A glutamate lying between two histidines is the landmark of this site. It belongs to HExxH, the classic metal-binding motif, in our target, a metallopeptidase family protein from the PVC group. The surrounding surface is rich in acidic side chains, and the starting design is a helical minibinder of 74 residues.

Target sequence: MTDSVYRRILRLAEKEVSQAQESLSDDLAKKAKAVPVIFEPEPGKELVADGMEPDLLGLFSGSSFPEALADDSAPPTVHLFLENLWEYCEEEEPTFIEEVRITYLHELGHYLGMEEDDLEKRGLA

Starting binder: RRRRIRRFFDGLSPEEAAAFLRAVRRFGEHGDYNAMRAMAHRFFKAQGVPPAERRALRREFDEVAREVRREARQ

Predicted starting complex, target first:
Amino acid sequence: MTDSVYRRILRLAEKEVSQAQESLSDDLAKKAKAVPVIFEPEPGKELVADGMEPDLLGLFSGSSFPEALADDSAPPTVHLFLENLWEYCEEEEPTFIEEVRITYLHELGHYLGMEEDDLEKRGLA
Amino acid sequence: RRRRIRRFFDGLSPEEAAAFLRAVRRFGEHGDYNAMRAMAHRFFKAQGVPPAERRALRREFDEVAREVRREARQ
């Protein structure tokens, strides 16, 4: 993938994640914005060596929202793997934008303890 | 509904079908929805499915993947 293509899909993903957060209800949007989103081309080599799927689309790591109240909680983070998403979407821009939203909301659901469908019902209309 | 995914499976050899089902089971046991979707895409490509057909198959498989995830949680 060229640097110019990667920078374009990064800007599209940043925009779509921001729009997805803003489309949630005020309470859920506040919780979503508290979770950093890291955009990467693909999973790191060390994680793949430890058994992570190299073509993974996204990942949630750290403590969920209820667990974040505990003393030993880990910081929550959502990862989106943009080269993997672009290939998954057959290099089609409208599809990529849609899949970024789907993948983001699914990983955010792990933080909130909610399914992707539940998040869409509560916040995307 | 699911006409394309059924036709796809009808065209697989028993070995290919078994390999695919083992992969679905592995990811279903871990509840990894996005990994399951990525695996299916990889499998469709390996079978030589054209890009336009892969998109349609992906949509039908997404329904299957959600059903598998829902059943695993119950």
């Amino acid at each position: 993938m060229t640097d110019s293509v990667y920078r374009r899909i990064l800007r599209l993903a940043e925009k779509e994640v921001s729009q997805a957060q803003e489309s949630l209800s005020d309470d859920l949007a506040k919780k979503a914005k508290a979770v950093p989103v890291i955009f990467e081309p693909e999973p790191g080599k060390e994680l793949v060596a430890d058994g992570m799927e190299p073509d993974l689309l996204g990942l949630f790591s750290g403590s969920s929202f209820p667990e974040a109240l505990a003393d030993d909680s880990a910081p929550p983070t959502v990862h989106l793997f943009l080269e993997n998403l672009w290939e998954y979407c057959e290099e089609e821009e409208p599809t990529f934008i849609e899949e970024v939203r789907i993948t983001y909301l699914h990983e955010l659901g792990h933080y909130l303890g909610m399914e992707e469908d539940d998040l869409e019902k509560r916040g995307l209309a | 509904r699911r006409r394309r995914i059924r036709r796809f499976f009808d065209g697989l050899s028993p070995e290919e079908a078994a390999a695919f089902l083992r992969a679905v089971r592995r990811f279903g046991e871990h509840g990894d929805y996005n990994a399951m979707r990525a695996m299916a895409h990889r499998f469709f490509k390996a079978q030589g499915v054209p890009p336009a057909e892969r998109r349609a198959l992906r949509r039908e498989f997404d329904e299957v993947a959600r059903e598998v995830r829902r059943e695993a949680r119950q």

Nothing here is measured in a lab: structures and outcomes alike are computed predictions.

At the start, binder helix 3 lies across the motif, with its Tyr33 against target His106 and its Asn34 hydrogen bonded to the landmark, Glu107. Helices 2 and 4 add salt bridges. Each mutant is made from, and compared with, the best binder so far, called the baseline.

## Mutant 1

Modelling A18E, A23R and A46E against the target places this mutant above the baseline. None of these positions holds a steady target contact before or after. Elsewhere, binder Tyr33 and Arg66 reach target Ala125, and binder Asp62 no longer sits near the like-charged target Glu99. The benefit may be indirect, and no single mutation can claim it. All three are carried forward.

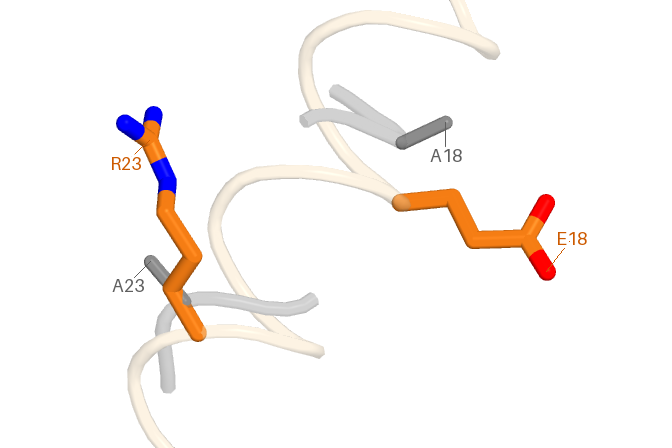
A23R and A18E, with the old binder laid onto the new pose, old side chains gray and new ones orange; target residues, blue in close-ups, are too distant to appear. These views use one predicted model apiece and draw its polar contacts as dashes; a bond that most other predictions lack is treated as absent in the text.

## Mutant 2

For A35V, R37Y and R70G, predicted binding goes down sharply, and no reliable complex emerges. In the baseline, binder Arg37 lies against target Tyr88, pairs with Glu99 and hydrogen bonds to Thr103, while binder Arg70 pairs with target Glu120. Removing two positive charges from these acidic partners is a plausible cause.

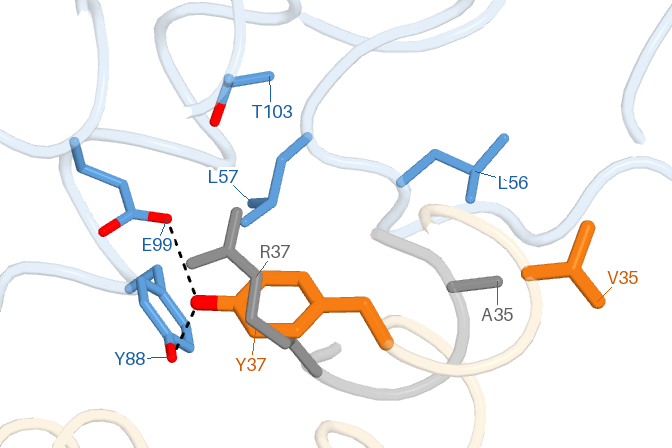
R37Y and A35V with target Leu56, Leu57, Tyr88, Glu99 and Thr103.

## Mutant 3

Checked in silico, H41L, P51R and R69L look like a major downgrade. The binder's placement becomes uncertain, so only the old contacts offer clues. Binder His41 hydrogen bonds to target Glu87 and rests on Tyr88, whereas the other two positions only graze the target. Leucine cannot supply that hydrogen bond, which may contribute.

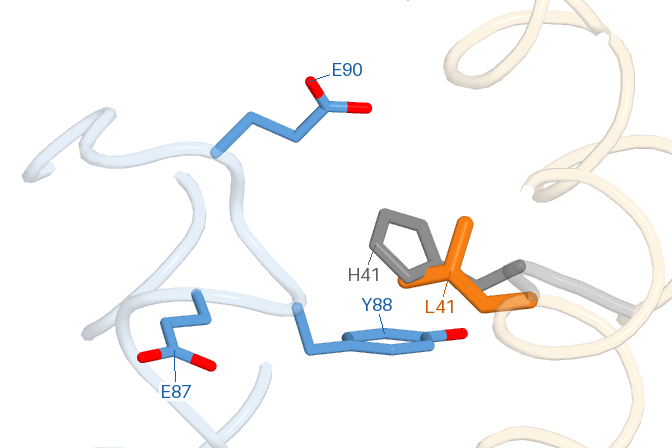
H41L with target Glu87, Tyr88 and Glu90.

## Mutant 4

In terms of predicted binding, A38R, K45R and R73E are a long step backward, leaving no dependable pose. Binder Ala38 sits against target Asp55, where arginine may not fit. R73E also turns a salt-bridge partner of target Glu120 into a like charge, so crowding and repulsion are both candidates.

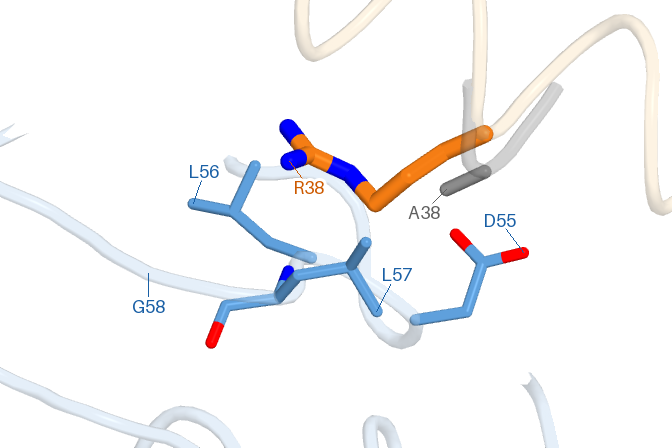
A38R, laid onto the baseline pose, with target Asp55, Leu56, Leu57 and Gly58.

## Mutant 5

With R73V alone, the direction of predicted binding is downward. Binder Arg73 lies against target Asp117 and pairs with Glu120; valine merely brushes Glu116. Binder Arg69 picks up a salt bridge to target Glu116, apparently without making up the loss. This acidic patch seems to suit a long, positive side chain.

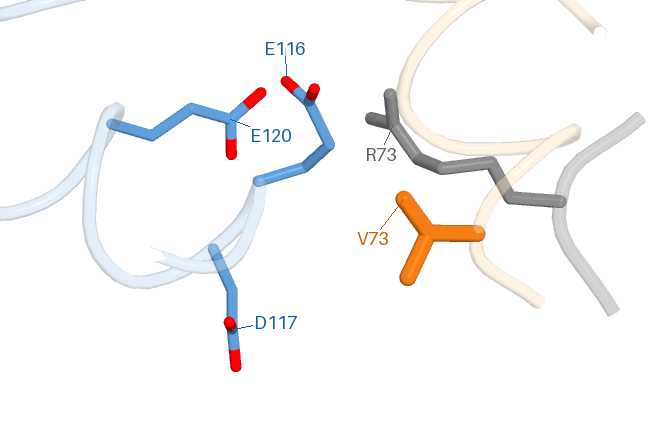
R73V with target Glu116, Asp117 and Glu120.

## Mutant 6

Modelling places N34D, K45R and R66L far below the baseline, with no trustworthy arrangement of the two chains. The amide of binder Asn34 can donate a hydrogen bond to target Glu107, which a charged aspartate cannot. Leucine likewise cannot replace the bond from binder Arg66 to the backbone of target Ala125. Either loss could matter.

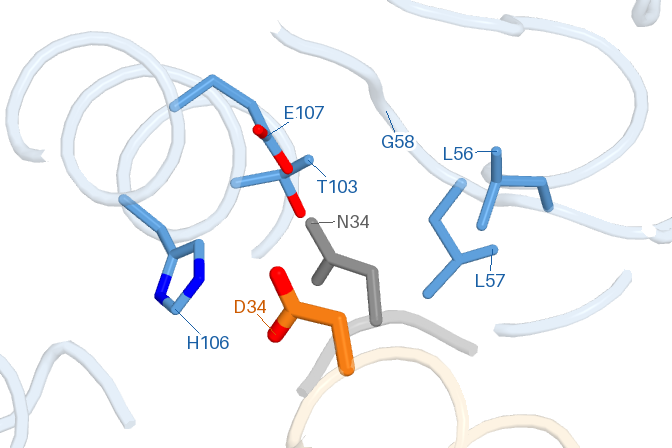
N34D, laid onto the baseline pose, with target Leu57, Thr103, His106 and Glu107.

## Mutant 7

For A38G, predicted binding goes up. Binder Ala38 presses against target Asp55, while glycine only skims Asp55 and Leu57. Binder Asn34 gains a backbone-to-backbone hydrogen bond with target Leu57, and binder Ala35 and Met39 settle against target Glu53, although binder His41 loses its bond to target Glu87.

Removing one methyl group probably lets helix 3 seat more closely against this target loop, so a residue can help by making room for its neighbours. A38G joins the baseline.

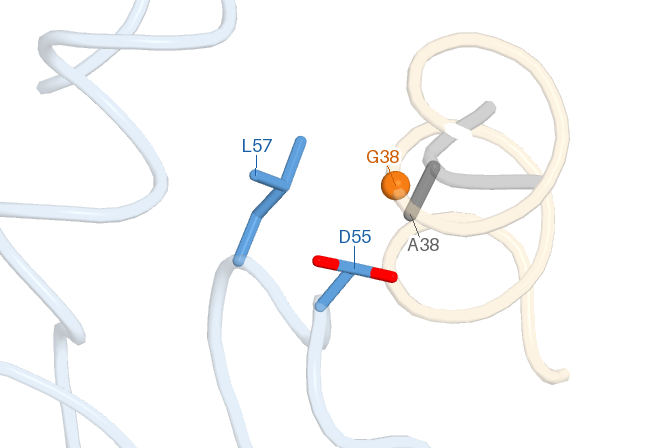
A38G with target Asp55 and Leu57.

## Mutant 8

Checked in silico, A35S, R54Q and R58Y look like a severe downgrade, and the binder finds no convincing position. Binder Arg54 and Arg58 both pair with target Glu90 in the baseline, and Arg58 also bonds to the backbone of target Tyr88. Neutral replacements forfeit both salt bridges, a likely cost, though the serine's share is unknown.

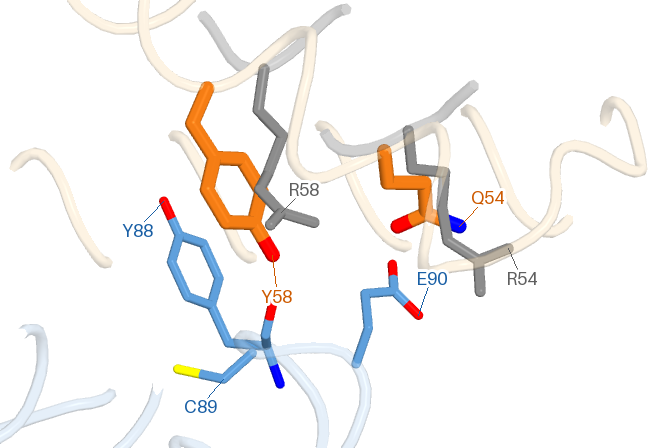
R58Y and R54Q, laid onto the baseline pose, with target Tyr88, Cys89 and Glu90.

## Mutant 9

In terms of predicted binding, N34D, R55A and R73E are a step backward. Binder Asp34 keeps the backbone bond to target Leu57, but puts a negative charge beside Glu107 in place of a hydrogen bond. The other mutations erase salt bridges to target Glu92, Asp117 and Glu120. All three plausibly worsen the charge match.

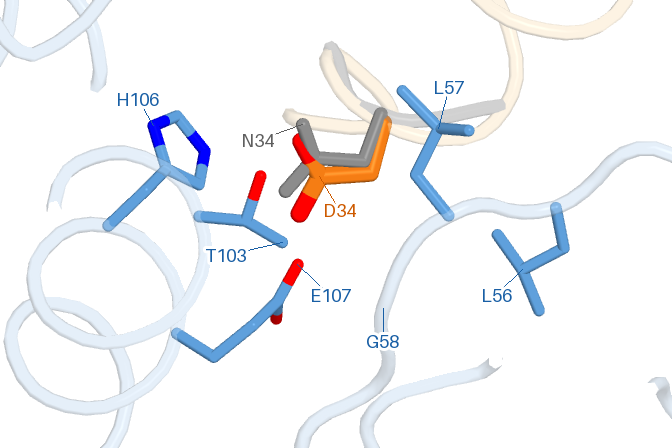
N34D with target Leu57, Gly58, His106 and Glu107.

## Mutant 10

With N34L, A35F and R42I, predicted binding heads steeply downward, and the pose is unresolved. Hydrophobic side chains cannot reproduce the hydrogen bond from binder Asn34 to target Glu107, or the salt bridge from binder Arg42 to target Asp55. Phenylalanine may also be too bulky where alanine meets target Glu53.

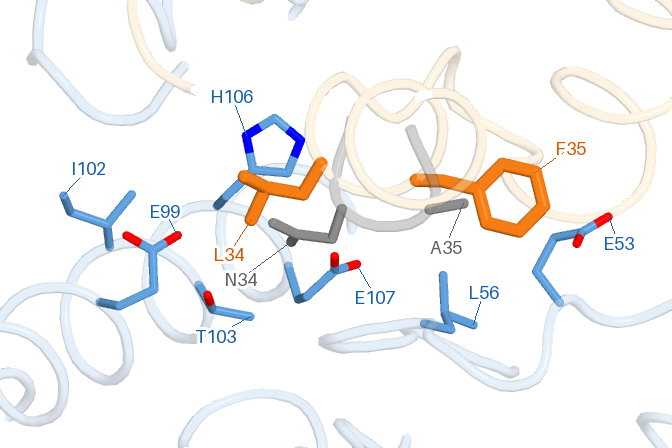
N34L and A35F with target Glu53, Leu56, His106 and Glu107.

## Mutant 11

Modelling puts A19R, R23A and N34D far below the baseline. Binder position 19 makes no steady contact either way, but Arg23 pairs with target Glu53 in the current baseline, and alanine gives that up. Binder Asp34 again faces target Glu107. Lost attraction and added repulsion probably combine.

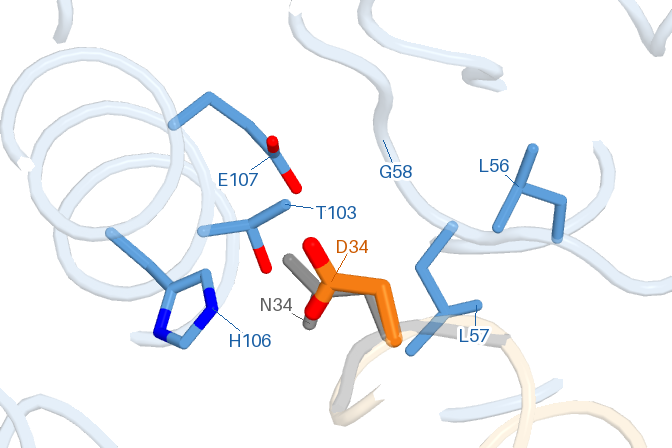
N34D with target Leu56, Leu57, Gly58 and Glu107.

## Mutant 12

For Y33T, R37E and R69P, predicted binding falls heavily, with no credible complex. Threonine is probably too small to cover target His106, Leu124 and Ala125 as binder Tyr33 does. R37E reverses the charge facing target Glu99, while proline removes a salt bridge to target Glu120 and may distort helix 4.

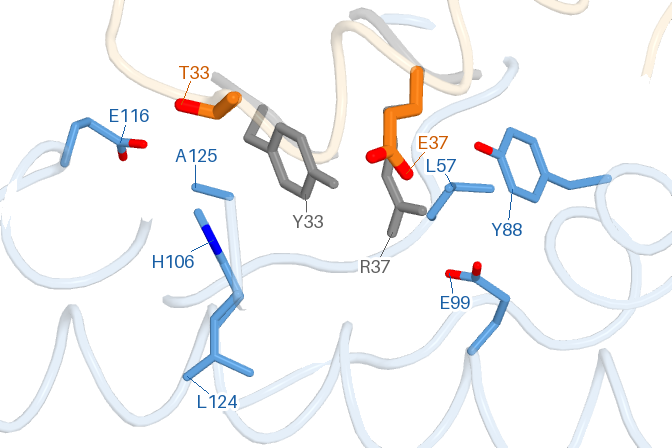
R37E and Y33T, laid onto the baseline pose, with target Tyr88, Glu99, His106, Leu124 and Ala125.

## Mutant 13

Checked in silico, R70L looks like a downgrade. The salt bridge from binder Arg70 to target Glu120 gives way to a glancing contact. Binder Arg66 forms its own bridge to that glutamate, yet the mutant still trails, suggesting that the charge at position 70 is useful in itself.

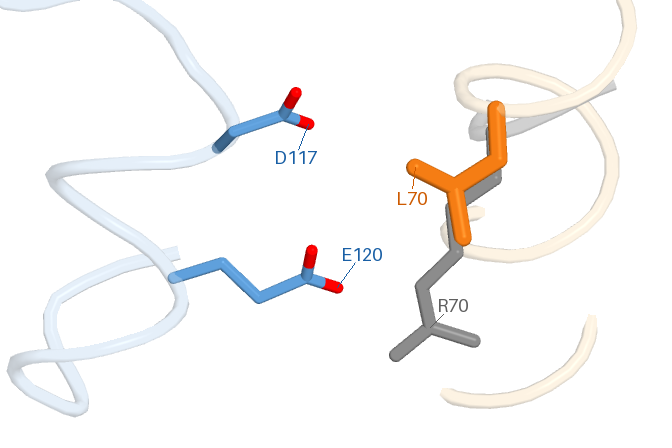
R70L with target Asp117 and Glu120.

## Mutant 14

In terms of predicted binding, F9L is a step back from the baseline. Neither residue at this helix 1 position steadily touches the target, so direct contacts do not explain the result. Elsewhere, binder Asn34 loses its backbone bond to target Leu57, and binder Arg58 its bridge to target Glu90. Phenylalanine may help hold the binder's helices in place.

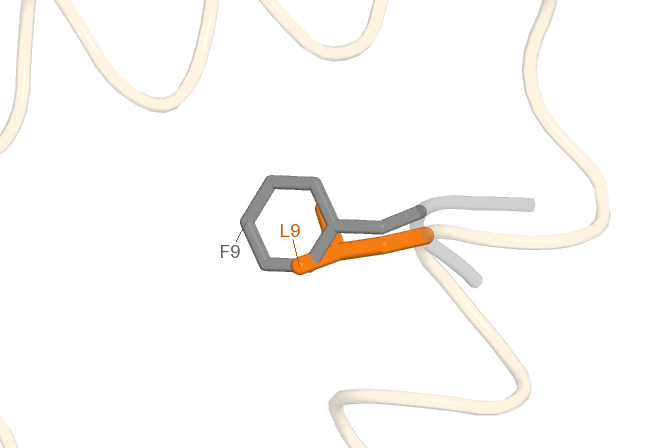
F9L, with no target residue near enough to draw.

## Mutant 15

With N34D, A35Q and G38R, the computed direction is sharply downward. Binder Arg38 looks productive, pairing with target Asp55 and lying along Leu56 and Leu57. However, binder position 34 loses its bonds to target Leu57 and Glu107, position 35 leaves target Glu53, and binder Arg37 loses its bond to target Thr103. Added bulk may push the helix out of its seat, costing more than the new contacts return.

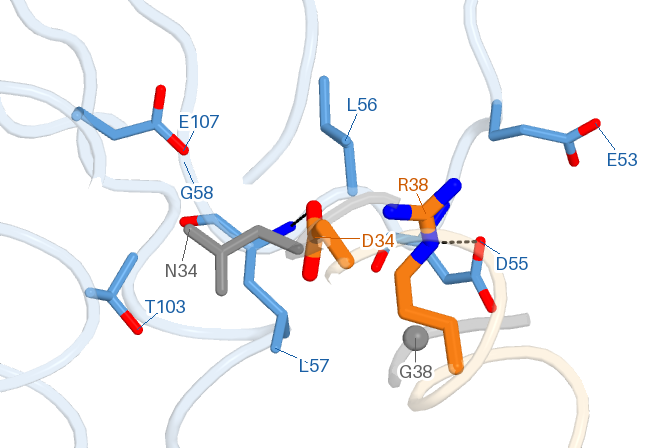
N34D and G38R with target Asp55, Leu56, Leu57 and Glu107.

## Mutant 16

Modelling K45H against the target places it below the baseline. Binder Lys45 forms a salt bridge with target Glu87, whereas histidine holds no steady contact. Being shorter and mostly uncharged at neutral pH, it probably lacks both the reach and the attraction.

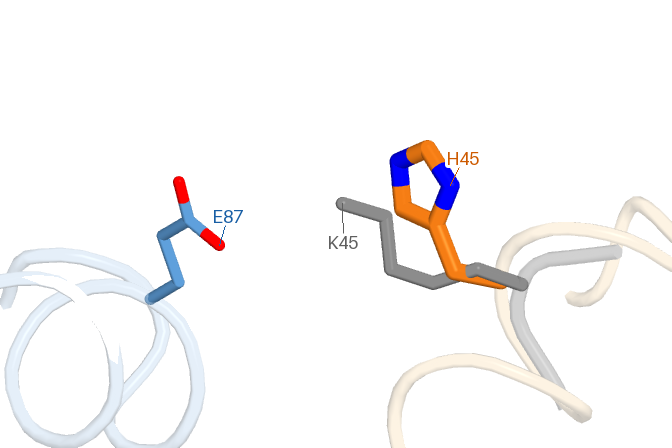
K45H with target Glu87.

## Mutant 17

For R37Q, G38L and R58M, predicted binding drops a long way, and the binder cannot be placed reliably. The two arginines take with them the salt bridges to target Glu99 and Glu90. Leucine also adds bulk beside target Asp55 and Leu57, where even alanine fares worse than glycine. These effects cannot be separated here.

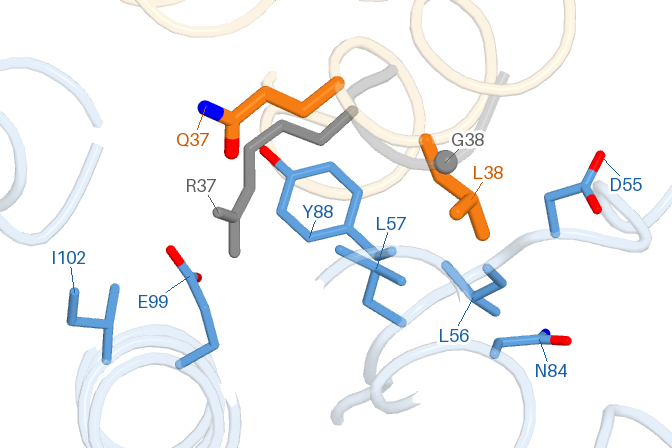
R37Q and G38L, laid onto the baseline pose, with target Asp55, Leu57, Tyr88 and Glu99.

## Mutant 18

Checked in silico, A35K, R69L and R73K look like a downgrade. Binder Lys35 meets target Leu56 instead of Glu53, and binder Asn34 loses its hold on target Leu57. Binder Leu69 drops the bridge to target Glu120, and Lys73 only grazes target Asp117. Lysine keeps arginine's charge but, in this combination, loses its salt bridges.

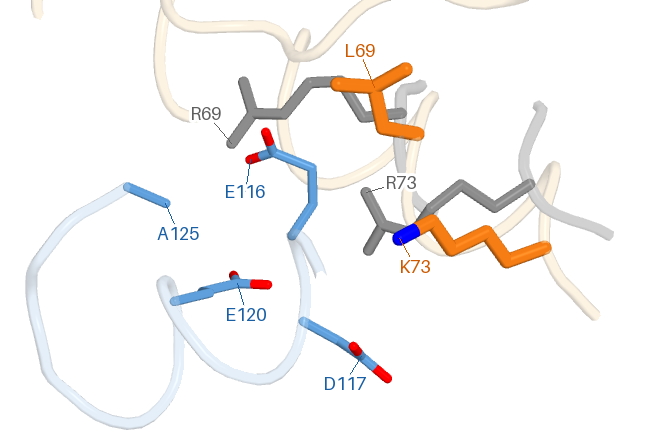
R73K and R69L with target Glu116, Asp117, Glu120 and Ala125.

## Mutant 19

In terms of predicted binding, P14D, A35G and A52E are an improvement over the baseline. Binder positions 14 and 52 have no steady target contact before or after. Binder Gly35 lightly touches target Glu53 and Leu56, and binder Phe27 now rests against that glutamate. Glycine may again be making room, although its effect is not isolated. All three are kept.

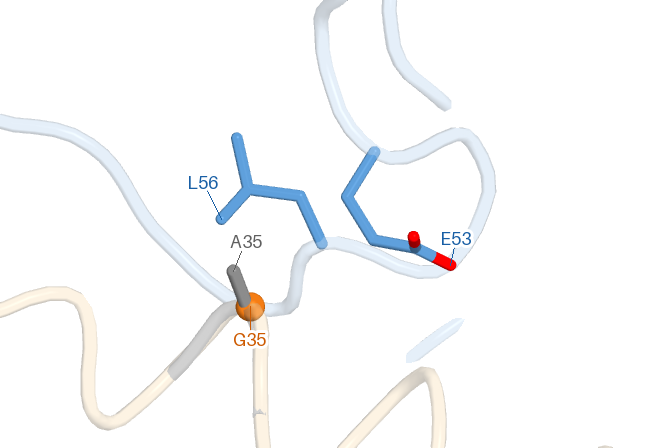
A35G with target Glu53 and Leu56.

## What the target asks of a binder

Mutant 19 is the best design overall, carrying P14D, A18E, A23R, A35G, A38G, A46E and A52E. It is predicted to bind far better than the start, with a confidently modelled interface.

Final binder: RRRRIRRFFDGLSDEEAEAFLRRVRRFGEHGDYNGMRGMAHRFFKEQGVPPEERRALRREFDEVAREVRREARQ

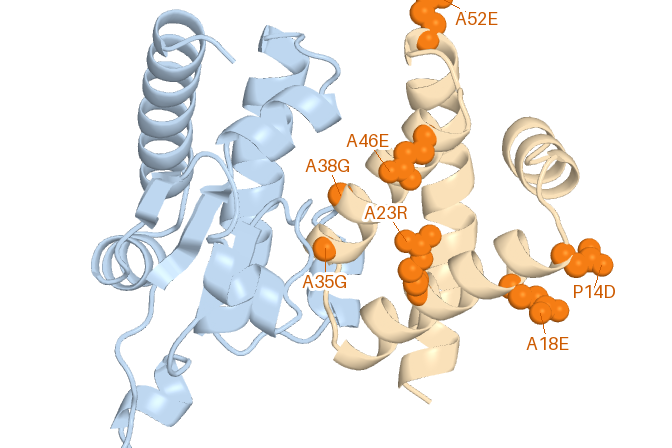
The final complex, with the target pale blue, the binder pale orange and side chains that differ from the start as orange spheres.

The predictions favor a closely seated helix 3 at the centre. Binder Tyr33 offers an aromatic face to target His106. Binder Asn34 gives target Glu107 a neutral hydrogen-bond donor and joins backbones with Leu57. Binder Arg37 links target Tyr88, Glu99 and Thr103, and binder His41 meets target Glu87 and Tyr88. These four are only ever mutated alongside other positions, so their individual importance is inferred. Beside the target loop from Glu53 to Leu57, glycine is favored at binder position 38 and, less certainly, at 35.

Around that centre, the predictions favor long, positive side chains: binder Arg42 for target Asp55, binder Arg54, Arg55 and Arg58 for target Glu90 and Glu92, and binder Arg66, Arg69, Arg70 and Arg73 for the patch around target Glu120. Single mutations support Arg70 and Arg73, as well as binder Lys45 and, away from the interface, Phe9.

The changes to avoid, by these predictions, are acidic residues at binder positions 34, 37 and 73, bulk at 35 and 38, and neutral replacements for the charges that pair with the target's carboxylates.